# Fitting a minibinder to a four helix bundle protein

A binder at this site meets mixed chemistry: aromatic and aliphatic side chains lie among charged groups, on a surface made of both helices and loops. Covering nonpolar groups is generally favorable, but taking water away from their polar neighbors has a cost. The target is a four helix bundle protein from Pseudomonadota, possibly a single domain of it, and the binder has 63 residues. All structures and binding effects here are computed, and none is measured.

Target sequence: MTDATLEQFDRAMRGIYDAALRLNPPYRANLFLRMVNEHGGKEAANRLLATRNPSEGFTQLFLRGLENLCLSVEYLVLQKPWRDLFTAEQLAVARKRLIDVQCPLPADDQA

Starting binder: ESEEKRLLKKMPPRQRRILKRFVKQIIRDRRNNPGEYDDPNGAQMALLLAVLEELEKMEAAEQ

Structure prediction before any mutation:
């Protein structure tokens, strides 16, 4: 795990906020963005995957159409190269949340 | 009809039940922690409540 990879992940996490603003209706994920600003993308994702239930952000994407879960943190962390930043347990949480709502998994995780 | 209502109508019943559980939990969390959420005009809470109401209507119509 390198500093460059963590910086790229931080930018990908911030990209989720920008993409959510383009939804209909727009989702202003301000609490998500604050968490990324305060802790960095990697630690924000750690915290989001440590909860018993998915975050409000997951639900806000879900209610706008299942296809929007491809923008979720759960979907992001399952993709290369980001999957290498997380433990098998963290990836299993992300995977279970997507499976539970019948969202297809990213190609990088479809084994 | 609103975009949210149209999207909810397309959603399979299993997904609607899961969404309802999540929405109820979010509403409970926001009510129990009012100072922790950035919702100054209540628009996010209003959306969540409208979605819950519609899901309950759809569930009742299915019975």
């Amino acid at each position: 795990m390198t500093d460059a990879t963590l910086e790229q992940f931080d930018r990908a996490m911030r990209g989720i906020y920008d993409a959510a603003l383009r939804l209909n209706p727009p989702y202003r994920a301000n609490l998500f963005l604050r968490m990324v600003n305060e802790h960095g993308g990697k630690e924000a994702a750690n915290r989001l995957l440590a909860t018993r239930n998915p975050s409000e952000g997951f639900t806000q994407l879900f209610l706008r159409g299942l296809e929007n879960l491809c923008l979720s943190v759960e979907y992001l962390v399952l993709q290369k190269p980001w999957r290498d930043l997380f433990t098998a347990e963290q990836l299993a949480v992300a995977r279970k949340r997507l499976i539970d709502v019948q969202c297809p998994l990213p190609a990088d995780d479809q084994a | 009809e609103s975009e949210e209502k149209r999207l909810l109508k397309k959603m399979p019943p299993r997904q609607r039940r899961i969404l309802k559980r999540f929405v109820k939990q979010i509403i409970r969390d926001r009510r129990n922690n009012p100072g922790e959420y950035d919702d100054p005009n209540g628009a996010q809470m209003a959306l969540l409540l409208a979605v819950l109401e519609e899901l309950e209507k759809m569930e009742a119509a299915e019975q």

Each trial makes one substitution in the binder and is compared with the best design so far.

## Trial 1: E4D

What does shortening an acidic side chain in the first helix do?

Prediction: E4D gives a poorer predicted binder and is dropped. Glutamate and aspartate both only graze target P25, so the contacts do not explain the loss.

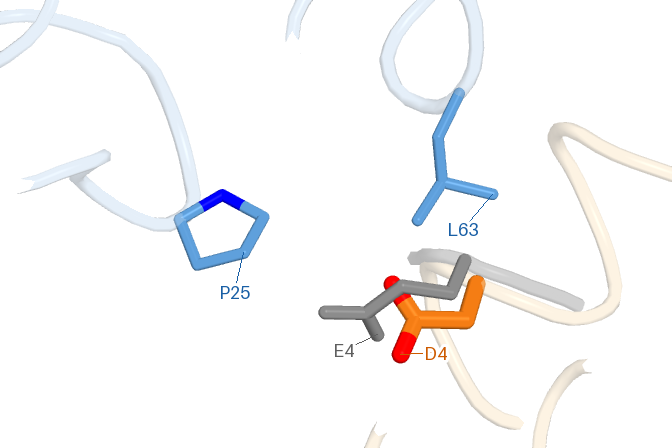
E4D near target P25 and L63, with the old side chain gray, the new one orange and target residues blue. The close-ups each come from a single predicted structure, whose polar contacts are dashed; the text goes by what most predictions agree on, which may be fewer bonds.

## Trial 2: L7W

How does a large aromatic ring fare in the first helix?

Prediction: L7W is predicted to be neutral, and leucine stays. Leucine rests against target R64, while tryptophan also reaches target P25 and L63. Touching more surface brings no evident advantage here.

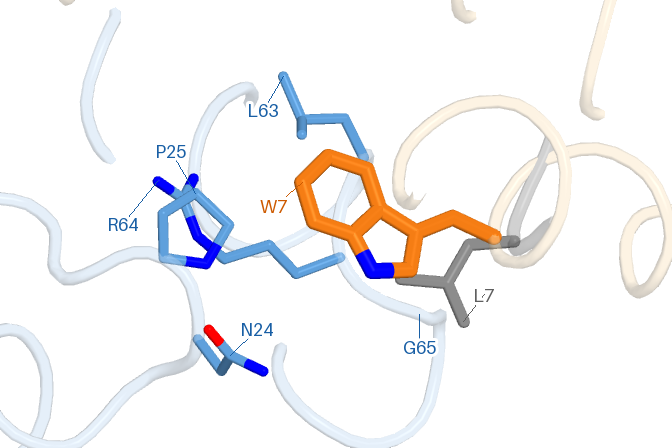
L7W with target N24, P25, L63, R64 and G65.

## Trial 3: R21K

Does the kind of positive group matter at this position in the second helix?

Prediction: R21K ranks about the same and is not kept. The charge is preserved, and neither side chain makes lasting contact with the target.

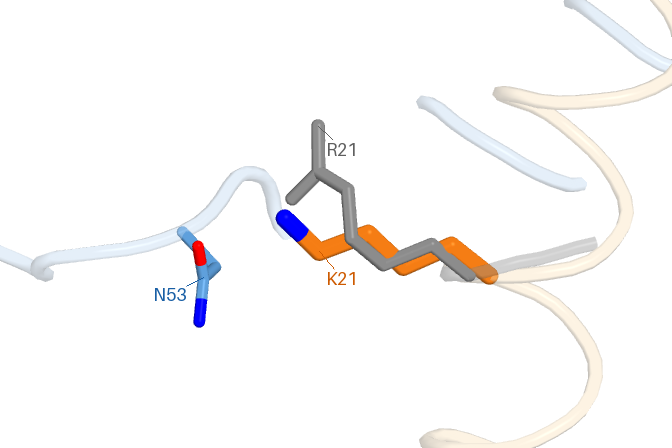
R21K with target N53.

## Trial 4: E36Y

What if tyrosine replaces a glutamate in the loop after the second helix?

Prediction: E36Y is predicted to be tolerated, without gain. Tyrosine lies against target L31, which glutamate only brushes, but the starting binder remains the best design so far.

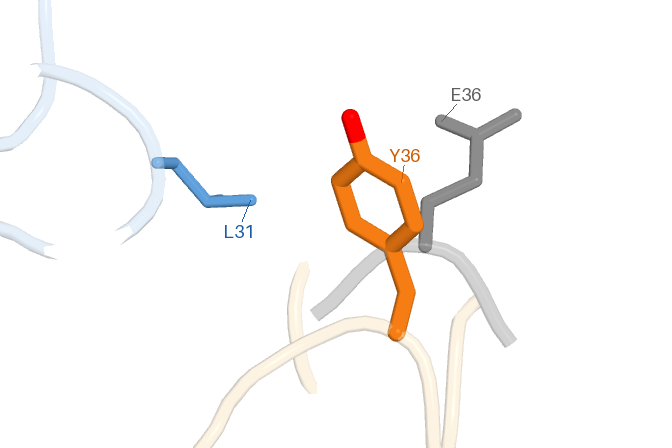
E36Y beside target L31.

## Trial 5: E36V

How does a small, branched side chain do in the same place?

Prediction: E36V is predicted to be neutral and is set aside. Valine also makes fuller contact with target L31 than glutamate does. Both variants suggest that nonpolar contact from this position adds little.

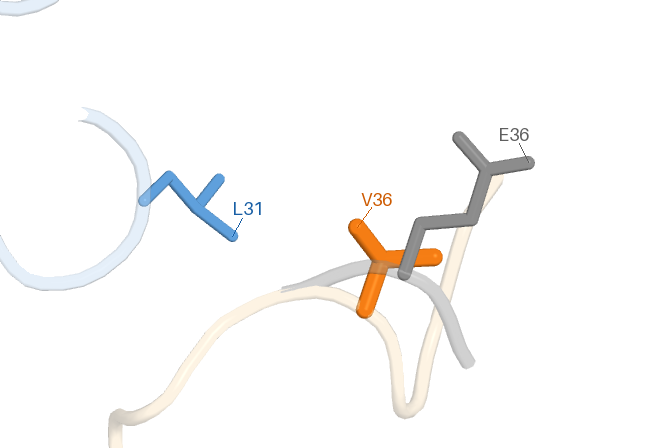
E36V beside target L31.

## Trial 6: Q15F

What follows when phenylalanine replaces a glutamine in the second helix?

Prediction: Q15F leaves the ranking about level, and glutamine stays. Glutamine lies against target F62 and hydrogen bonds to target Q102 and the V101 backbone. The phenyl ring cannot form those bonds and meets target D100 instead. The binder shifts, with its L7 moving from target R64 to F62, so new contacts may offset the lost ones.

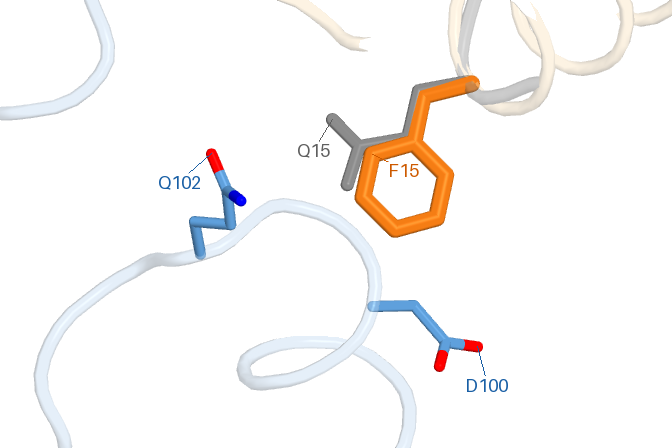
Q15F with target D100 and Q102, the old binder laid onto the new pose.

## Trial 7: L7I

Does it matter where the side chain at position 7 branches?

Prediction: L7I ranks higher and is carried forward. Isoleucine, which branches closer to the backbone, contacts target R64 just as leucine does. Elsewhere, binder D38 gains packing against target N30. A subtly better fit is plausible, though the contacts give no clear cause.

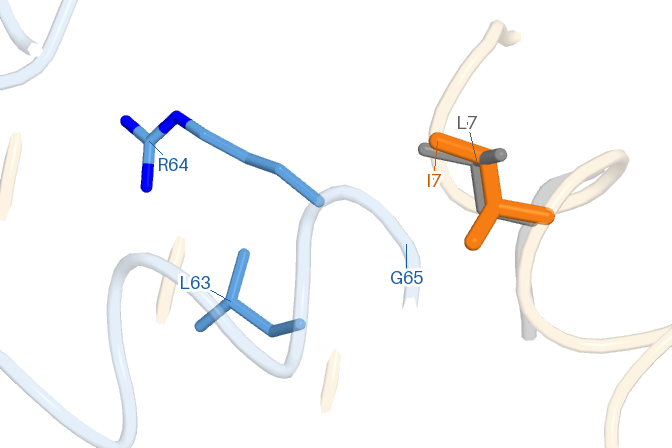
L7I with target L63, R64 and G65.

## Trial 8: Q44E

What happens when an amide in the third helix becomes an acid?

Prediction: Q44E is predicted to be tolerated but is not adopted. Glutamine's hydrogen bond to the backbone of target R28 disappears, and glutamate sits near the similarly charged target E56. Both changes look unfavorable, so the contacts leave the tolerance unexplained.

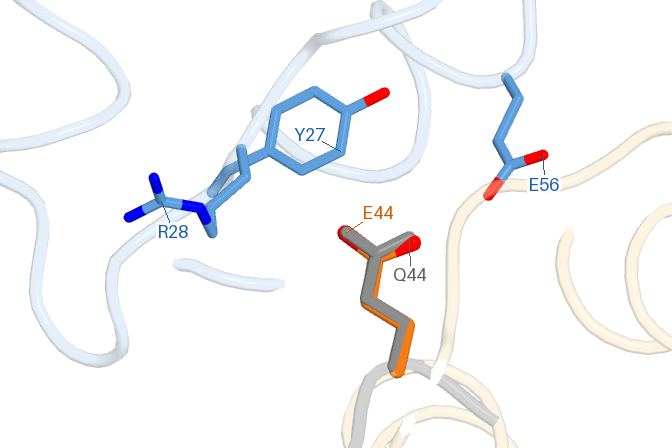
Q44E with target Y27, R28 and E56.

## Trial 9: L19W

How does the interface respond to a larger hydrophobic residue in the second helix?

Prediction: L19W is predicted to destabilize the complex, so leucine remains. Leucine sits against target F62 and L63, whereas tryptophan meets target F58, T59, F62 and V101. The binder shifts, its Q15 loses contact with target F62 and its bond to the V101 backbone, and its E3 approaches the like charge of target E67. The ring probably cannot fit without displacing its neighbors.

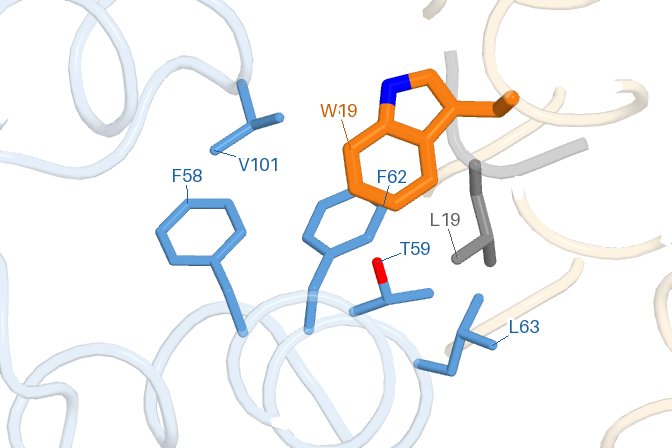
L19W with target F58, T59, F62, L63 and V101.

## Trial 10: R21K

How does lysine at position 21 fare with L7I present?

Prediction: R21K is again predicted to be neutral and is left out. As before, neither arginine nor lysine steadily engages the target.

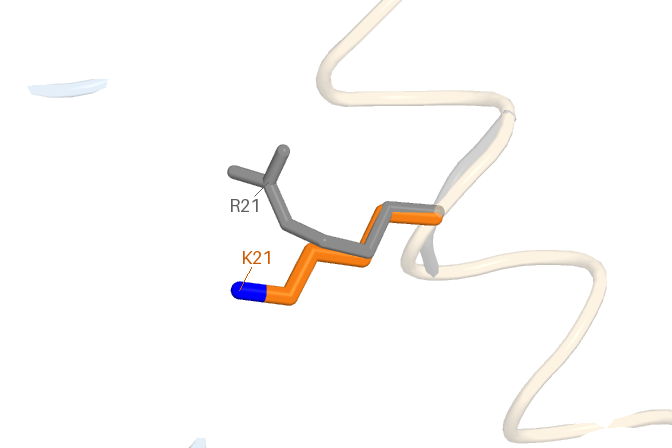
R21K, with no target residue close enough to be drawn.

## Trial 11: L19A

What does trimming position 19 to a methyl group do?

Prediction: L19A is predicted to be highly damaging and is rejected. Alanine hardly reaches target F62 and L63, both of which leucine contacts. Binder Q44 also loses its bond to the target R28 backbone, and binder L47 leaves target P25. Together with L19W, this suggests that the patch suits a nonpolar side chain of intermediate size.

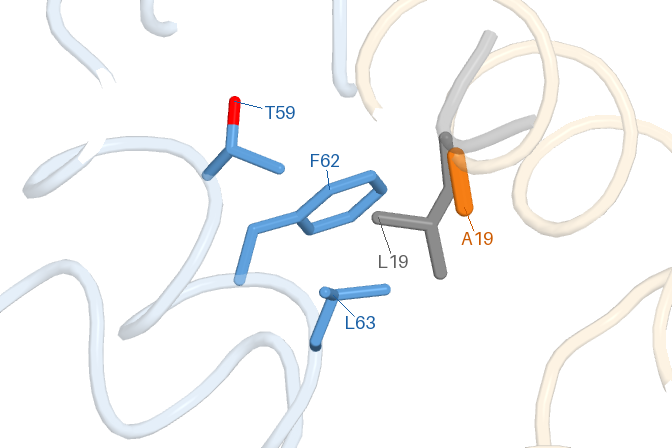
L19A with target T59, F62 and L63.

## Trial 12: Q15W

What is the effect of tryptophan at position 15?

Prediction: Q15W ranks far lower, and glutamine is retained. Packing against target F62 and L66 and hydrogen bonds to target V101 and Q102 give way to packing against target D100 and V101. Binder I7 also loses target R64. Phenylalanine gives up the same hydrogen bonds without penalty, albeit before L7I, so tryptophan's bulk or shape is a likelier cause than the lost bonds alone.

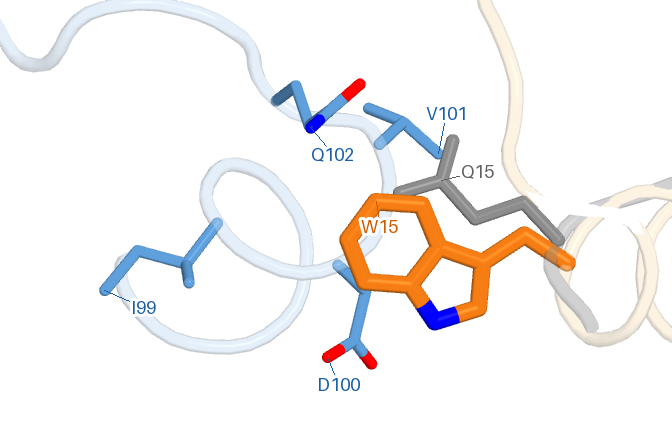
Q15W with target I99, D100, V101 and Q102, the old binder laid onto the new pose.

## Trial 13: D38Q

What if a loop aspartate becomes a longer, uncharged amide?

Prediction: D38Q makes little difference to the ranking, and aspartate stays. Both side chains hydrogen bond to target N30, although glutamine lacks aspartate's packing there. The negative charge appears dispensable.

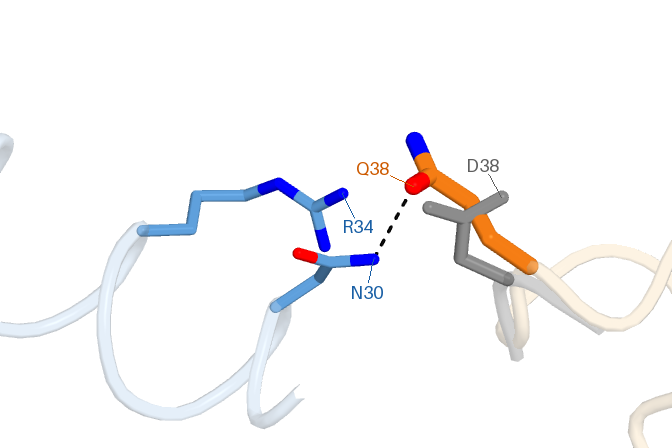
D38Q with target N30 and R34.

## Trial 14: I26A

What comes of replacing an isoleucine in the second helix with alanine?

Prediction: I26A is predicted to be beneficial and joins L7I in the best design so far. Isoleucine contacts target E56 and T59, while alanine touches only E56. Alanine may relieve crowding, and its greater preference for helices could also help.

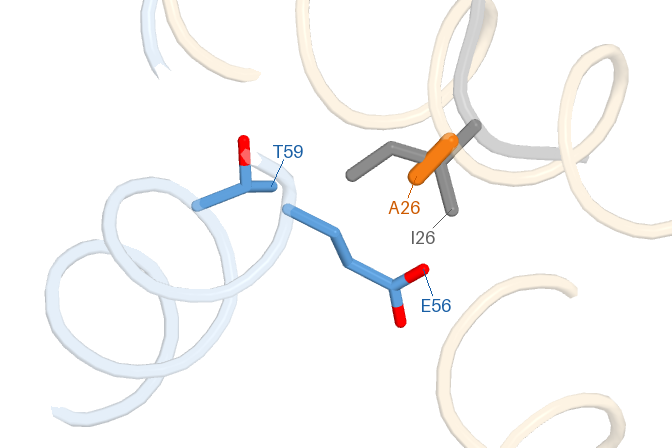
I26A with target E56 and T59.

## Trial 15: A26R

How does a positive charge fare opposite target E56?

Prediction: A26R is predicted to be deleterious, so alanine stays. Arginine keeps alanine's contact with target E56, adds a salt bridge to it and reaches target T59, while binder Q15 loses contact with target F62. Both larger residues tried here touch T59 and rank below alanine, suggesting that small size matters more than charge pairing.

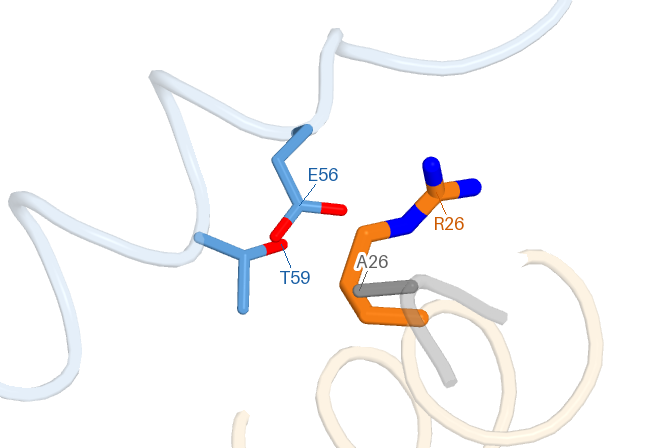
A26R with target E56 and T59.

## Trial 16: P12T

What happens when threonine replaces a proline in the loop before the second helix?

Prediction: P12T yields a better predicted binder and is kept. Proline has no lasting target contact, whereas threonine hydrogen bonds to target Q102. Binder Q15 now packs against Q102 instead of bonding to it. The gain may come from this rearrangement or from a less constrained loop.

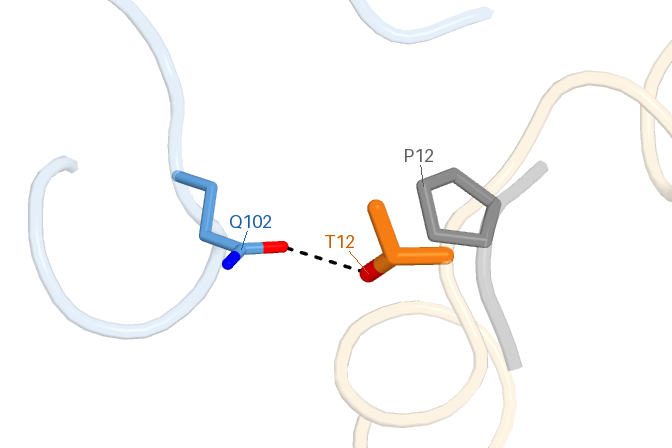
P12T with target Q102.

## The design with L7I/P12T/I26A

The overall best design carries L7I/P12T/I26A. It ranks far higher than the start, and its interface is predicted with confidence.

Final binder: ESEEKRILKKMTPRQRRILKRFVKQAIRDRRNNPGEYDDPNGAQMALLLAVLEELEKMEAAEQ

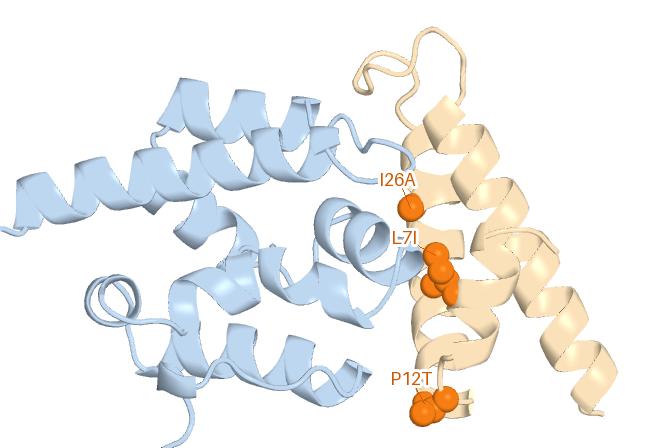
The whole final complex, with the target pale blue, the binder pale orange and the L7I/P12T/I26A side chains as orange spheres.

## What this target wants from a binder

The predictions favor a nonpolar face on the second helix: binder L19 against target F62 and L63, binder I18 against target V101, and binder F22 against target P54, F58 and T59. Of these, only position 19 is varied, and leucine outranks both a larger and a smaller replacement. Nearby, isoleucine is the preferred residue tried at binder position 7, against target R64.

Polar contacts flank this face in the model. Binder T12 hydrogen bonds to target Q102, while binder R14 and Q15 bond to the backbones of target D100 and V101. Opposite target E56, the predictions favor a small residue at position 26, with binder R30 supplying the salt bridge. Binder Y37, L47 and V51 add packing, though their importance is untested.

The predictions argue against alanine or tryptophan at binder position 19, tryptophan at 15, bulky residues at 26 and aspartate at 4. Positions 21, 36, 38 and 44 tolerate the substitutions tried without benefiting. Overall, a side chain that fits its place appears to count for more than one that simply adds contacts.